Redesigning a minibinder for the thioesterase FadM

The surface that the binder covered on its target, the acyl-CoA thioesterase FadM from Dyadobacter, took in an exposed strand edge, a largely hydrophobic helical face and the neighbouring strands and loops. The binder, 78 residues long, laid a strand along that edge and two helices across the rest. Every structure and effect on binding here came from prediction, so treat them as plausible estimates rather than measurements.

Target sequence: MLSFVKEKDRFDFSMPLDINWSLLFSLNYAKEEAFGRLMKQGRLFYLIRKFKGKWKQMAFFEQETRLEVHHPLQFPEPARIFVRITEVEEKGFTMECMILSLINNVETVLSIAKTKMLLCDYEGNRVESLQEELQLCH

Starting binder: MPRVFRVKKNFGKLSNTEKRKQILEELEDVKEVLEIFLKNSDIDDDVYRENEEEAKVLLEEVEEILEYLEDKFKEEEE

Backbone model:
Amino acid sequence: MLSFVKEKDRFDFSMPLDINWSLLFSLNYAKEEAFGRLMKQGRLFYLIRKFKGKWKQMAFFEQETRLEVHHPLQFPEPARIFVRITEVEEKGFTMECMILSLINNVETVLSIAKTKMLLCDYEGNRVESLQEELQLCH
Amino acid sequence: MPRVFRVKKNFGKLSNTEKRKQILEELEDVKEVLEIFLKNSDIDDDVYRENEEEAKVLLEEVEEILEYLEDKFKEEEE
């Protein structure tokens, strides 16, 4: 059985977590809201890169997020978010995010999120044809 | 034992006005993500080096789209 840390090999994208002054204050009182904001940063940046020439035609919405918090954020320990698309369906797609940090010199999963996403154009109409394009990232 | 939290939103049940508000809010979130990314361009990581110039272009495009949609939605409310 693989450890959660080895699960990072299943992700096609990661980035260091970007902490600015306003977010630093929130992280010192870490709650699900702080993780939610960090997860959204990772998800949006992943999607912007994925849909470069087409993002001007779409908006991304989070229908449902299941957030697991395994360990609180610990400032100033460096952290990294891992992002992937796990499922593509006719009505949307699912993204997974995982935040890792060092805890006592051990790479530790702080949080995992699974988010059901939907795509719409700027008129509010569902964009189903993009599901075929998303399957190419599997 | 991890703490588990769930958030659910019903975009499909929103009125056109509410959908437009959500679209503008999502674009503001995209703008914020790009602004934060660019503030940290000195981080020594491939993701920043490889994406910095594209992020600058995208930020300008998001700002243009926001301005356009805000004007369009305001005019159509009248």

1. With Arg3→Lys/Leu58→Gln, the binder was predicted to hold the target more firmly. Lys3, on its strand, kept the backbone hydrogen bond to the target's Val69. In the second helix, Leu58 had packed against the target's Ile48 and Trp55; glutamine gave up Ile48 but hydrogen-bonded to Trp55. That bond may have helped, though neither change was tested alone. This design became the running best.

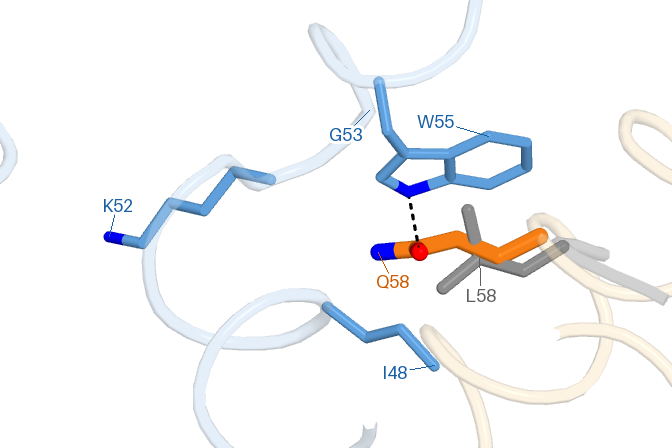
Leu58→Gln near the target's Ile48, Lys52 and Trp55, with the old side chain gray, the new one orange and target residues blue. Here and below, any dashes link polar atoms that lie close in one sampled model; only those that persist from model to model count as bonds in the text.

2. After Arg6→Val, the modelled complex stayed about as stable as the running best. This strand arginine had formed a salt bridge with the target's Glu64 while sitting near the like-charged Arg66. Valine simply packed against both, so perhaps an attraction and a repulsion disappeared together.

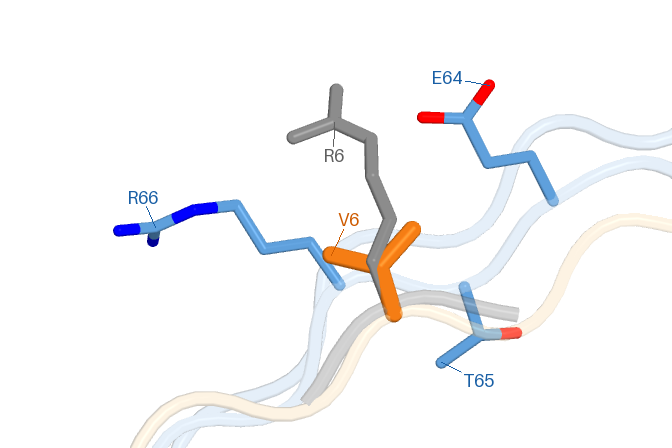
Arg6→Val beside the target's Glu64, Thr65 and Arg66.

3. Variant Ile36→Thr showed essentially no change in predicted affinity. From the first helix, both side chains touched the target's Asp18, a charged neighbour that probably had little need of a hydrophobic partner.

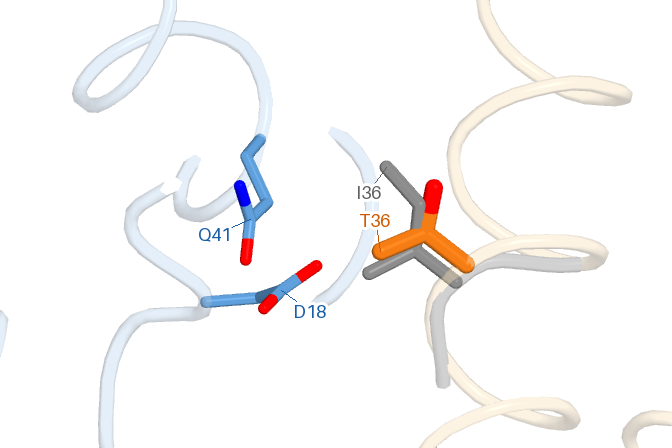
Ile36→Thr with the target's Asp18 and Gln41.

4. With Ile36→Val/Glu61→Gln, the binder was expected to hold on about as firmly. Valine still reached the target's Asp18. In the second helix, Gln61 stayed against the target's Lys56 but lost the salt bridge, which suggested that this charge pair contributed little.

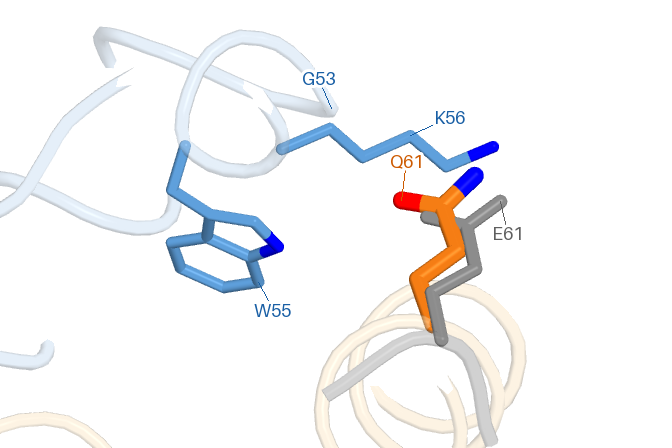
Glu61→Gln near the target's Gly53, Trp55 and Lys56.

5. Arg6→Asn/Ile65→Glu left the computed strength of the complex much as before. Asn6 only grazed the target's strand, without the salt bridge to Glu64. Ile65, in the second helix, had rested on the target's Trp55, Lys56 and Tyr122, whereas glutamate retained only Tyr122. The contacts did not explain why these losses were tolerated.

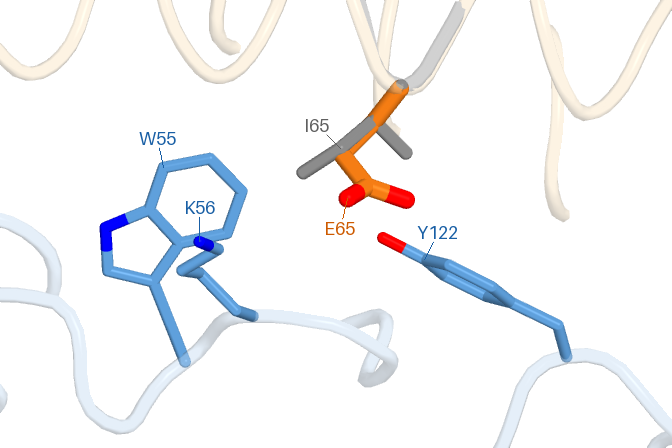
Ile65→Glu with the target's Trp55, Lys56 and Tyr122.

6. Variant Val33→Ala/Ile36→Thr lost predicted affinity. Val33, in the first helix, had packed on the target's Leu44 and Phe45; alanine reached only Leu44, and Thr36 now scarcely met the target's Asp18. Since Thr36 alone had been neutral, the likelier cause was an underfilled hydrophobic contact at position 33.

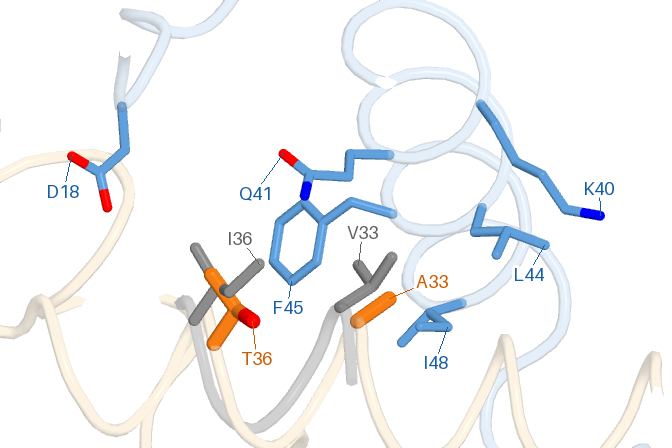
Val33→Ala/Ile36→Thr with the target's Asp18, Leu44 and Phe45.

7. With Val30→Trp/Glu61→His, the modelled binder held the target far less firmly. Val30, in the first helix, had sat on the target's Leu44 and Ile48, and tryptophan extended to Trp55 and Phe60 as well. His61 lost the salt bridge to the target's Lys56, but that loss had been tolerated in design 4. Crowding by the bulky tryptophan was therefore my suspect, although it was never tried alone.

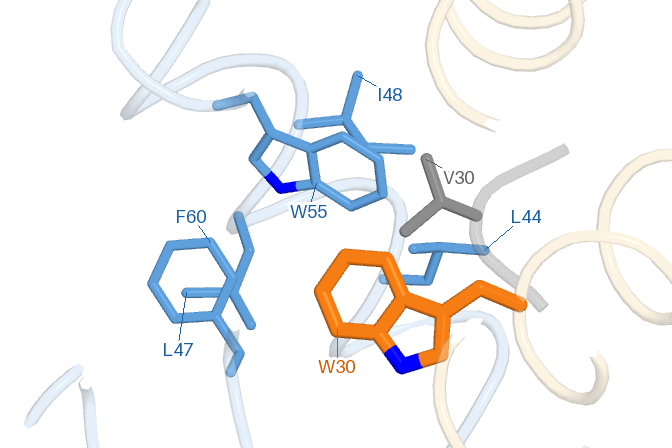
Val30→Trp among the target's Leu44, Ile48, Trp55 and Phe60.

8. Following Ile65→His, the complex was predicted to remain about as strong. Histidine kept the packing on the target's Trp55, Lys56 and Tyr122 and added a hydrogen bond to the Lys56 backbone. As in design 5, this position seemed comfortable with a polar side chain.

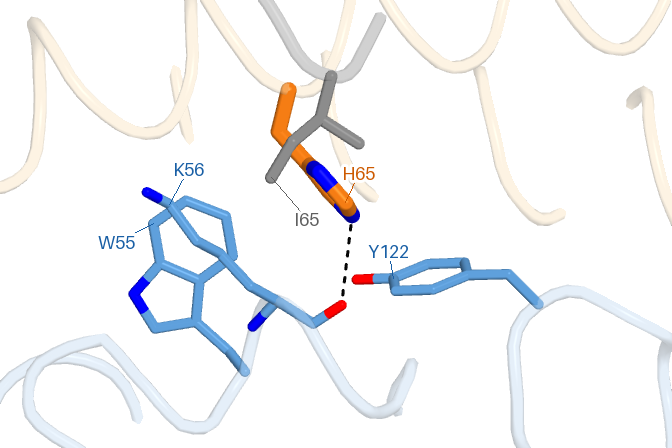
Ile65→His beside the target's Trp55, Lys56 and Tyr122.

9. Variant Val7→Leu/Leu69→Met brought a loss in computed affinity. Leu7 preserved the strand's backbone hydrogen bond to the target's Thr65, and Met69, in the second helix, still packed on the target's Tyr122. Valine generally suits strands better than leucine, but the contacts gave no clear explanation and neither change could be singled out.

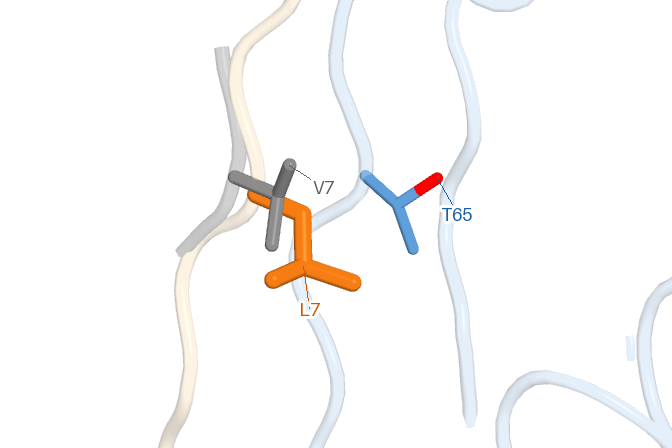
Val7→Leu opposite the target's Thr65.

10. With Gln22→Tyr, the binder was predicted to grip the target more firmly. Glutamine, in the first helix, had touched only the target's Phe61. Tyrosine packed on both Phe60 and Phe61 and hydrogen-bonded to the backbone of Phe60 and Glu62. A ring tipped with a hydroxyl plausibly suited this mix of aromatic side chains and exposed backbone. The design became the running best, even though the binder's Glu26 lost its salt bridge to the target's Lys40, and Gln58 its hydrogen bond to Trp55.

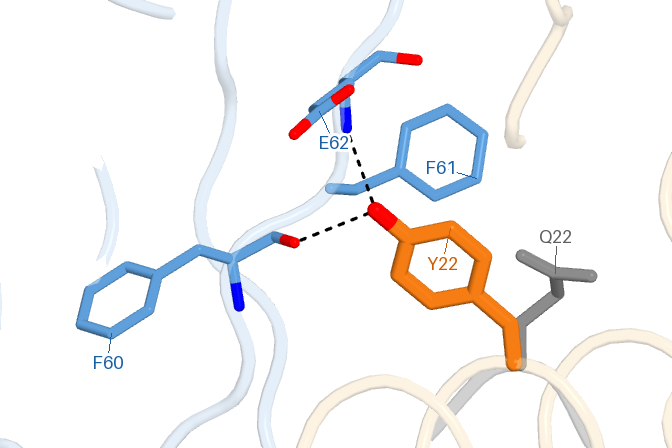
Gln22→Tyr with the target's Phe60, Phe61 and Glu62.

11. Owing to Val33→Ile, the modelled complex weakened. Isoleucine met the same target residues as valine, Gln41, Leu44 and Phe45, while the binder's Glu26 slipped off the target's Ala59 and Phe60. The extra methylene may have nudged the helix. Taken with design 6, this suggested a space sized for valine.

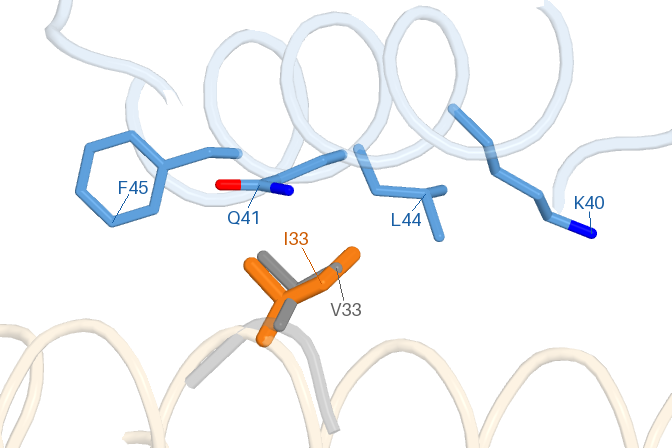
Val33→Ile against the target's Gln41, Leu44 and Phe45.

12. Variant Ile36→Val left predicted affinity about where it was. The shorter side chain still packed on the target's Asp18, another sign that this position was undemanding.

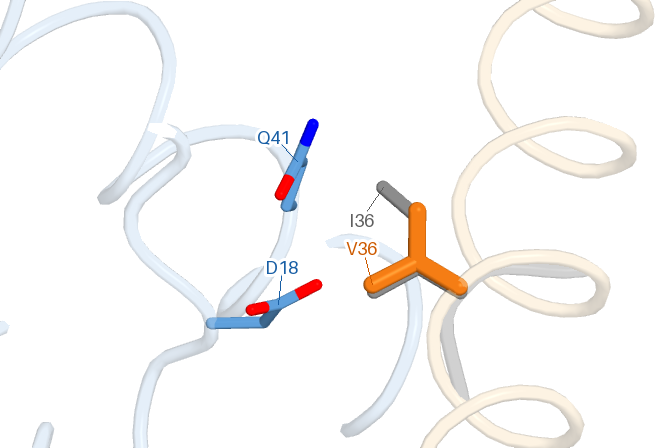
Ile36→Val near the target's Asp18 and Gln41.

13. With Val33→Ile/Val47→Asp, the binder's computed hold was much weaker. Ile33 kept the same neighbours. Val47, early in the second helix, had packed on the target's Phe13 and Met15; aspartate left both and merely brushed Ser14. The drop exceeded that for Ile33 alone, probably because a carboxylate was a poor match for this hydrophobic patch.

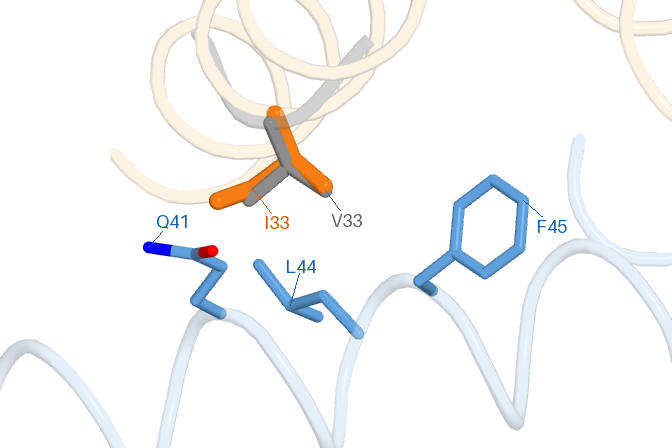
Val33→Ile with the target's Gln41, Leu44 and Phe45.

14. Owing to Phe5→Val/Lys9→Asp, the predicted complex weakened sharply. Phe5 had packed on the target's Glu32, Leu67 and Val69, with a backbone hydrogen bond to Leu67; valine touched only Arg66. Asp9 lost the backbone bond to the target's Gln63 and most of the contact with Phe61, and the binder's Lys3 came unpaired from Val69. The strand pairing seemed to have come apart, through either change or both.

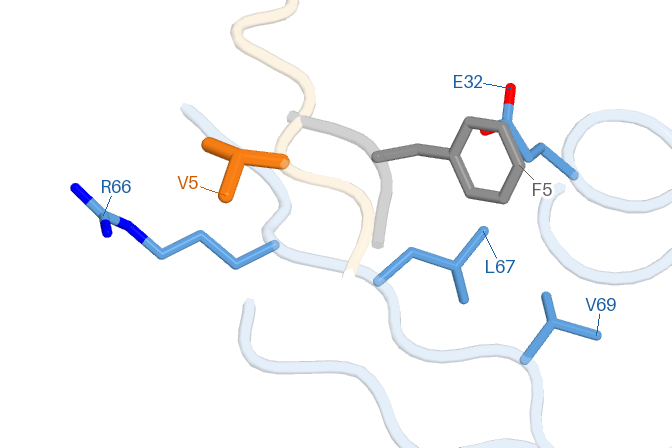
Phe5→Val with the target's Glu32, Arg66, Leu67 and Val69.

15. Variant Glu61→Met made no appreciable difference to expected affinity. Methionine stayed on the target's Trp55 and Lys56 and reached Gly53, giving up the salt bridge to Lys56. Once again that charge pair looked dispensable.

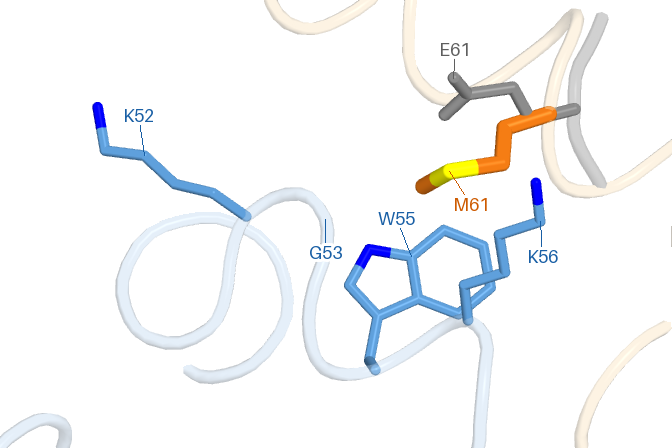
Glu61→Met near the target's Gly53, Trp55 and Lys56.

16. With Val47→Leu/Lys72→Tyr, the binder was predicted to hold less firmly. Leucine kept the target's Phe13 and Met15 and extended to Phe45 and Arg49, while the binder's Asn51 lost contact with Phe45. Further along the second helix, Tyr72 gave up the lysine's salt bridge to the target's Glu123. Crowding, the lost charge pair or both could have been responsible.

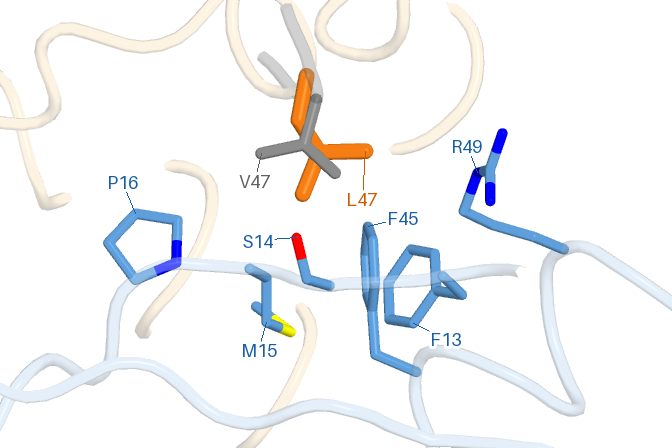
Val47→Leu among the target's Phe13, Met15, Phe45 and Arg49.

17. Owing to Phe11→His, the modelled complex became far weaker. From the loop after the binder's strand, phenylalanine had touched the target's Phe61, Leu118, Cys120, Gly124 and Arg126. Histidine kept only Phe61 and hydrogen-bonded to the Glu62 backbone. That bond apparently could not replace the packing of a larger, nonpolar ring.

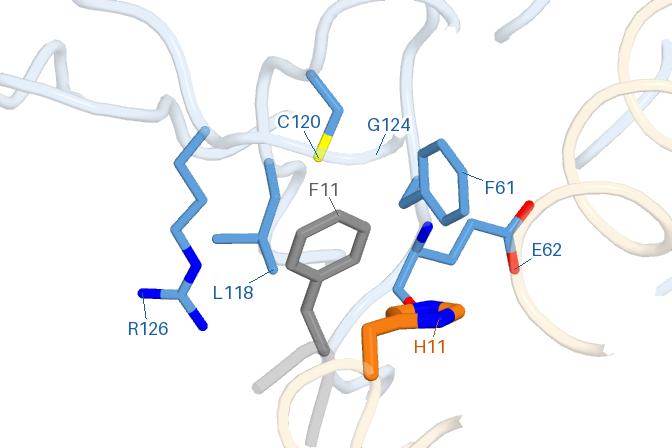
Phe11→His with the target's Phe61, Glu62, Leu118 and Cys120.

18. Variant Asn51→Leu lowered the computed affinity. In the second helix, asparagine had lain against the target's Phe45 and Arg49; leucine kept Phe45 but traded Arg49 for Phe13 and Met15. Far away, the binder's Lys9 and Leu14 left the target's Phe61, and Lys19 lost its hydrogen bond to the Gly124 backbone. The new hydrophobic contacts may have shifted the whole binder.

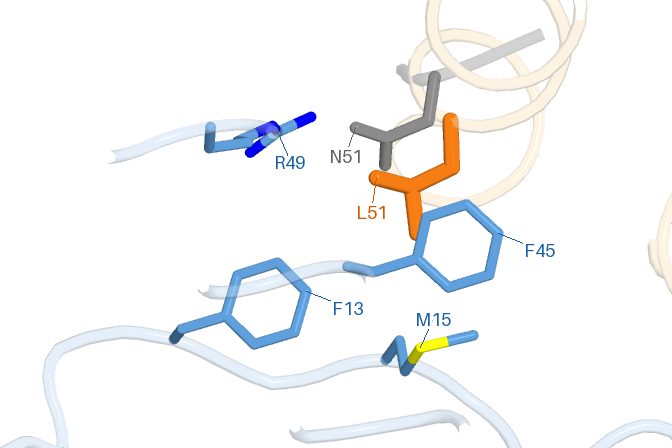
Asn51→Leu near the target's Phe13, Met15, Phe45 and Arg49, with the old binder laid onto the new pose.

The best overall was design 10, which carried Arg3→Lys/Gln22→Tyr/Leu58→Gln. It was predicted to bind far better than the starting binder, with a confidently modelled interface.

Final binder: MPKVFRVKKNFGKLSNTEKRKYILEELEDVKEVLEIFLKNSDIDDDVYRENEEEAKVQLEEVEEILEYLEDKFKEEEE

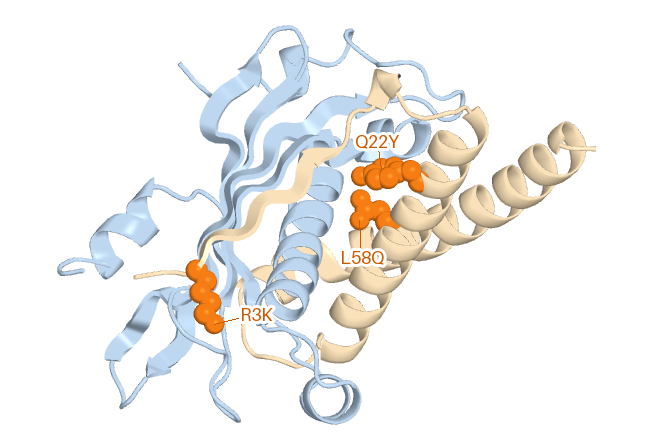
The final complex, with the target pale blue, the binder pale orange and side chains that differ from the start as orange spheres.

So what did this target want? The predictions favored a binder strand paired with its edge from Gln63 to Val69, retaining Phe5, Val7 and Lys9, although these were only tested within double changes. Around the target's Phe61, they favored aromatic rings: binder Phe11 reaching Leu118 and Cys120, and Tyr22 combining packing with hydrogen bonds to the backbone. Against the target's Leu44, Phe45 and Ile48, and its Phe13 and Met15, they favored compact hydrophobic side chains, with valine at binder positions 30, 33 and 47. Polar side chains appeared to suit binder positions 51 and 58, while positions 6, 36, 61 and 65 accepted varied chemistry.

The models argued against disturbing the strand pairing, making binder position 11 polar, putting a charge at 47 or resizing the valines. Extra contacts alone were a poor guide, since several designs that added them were predicted to bind less well.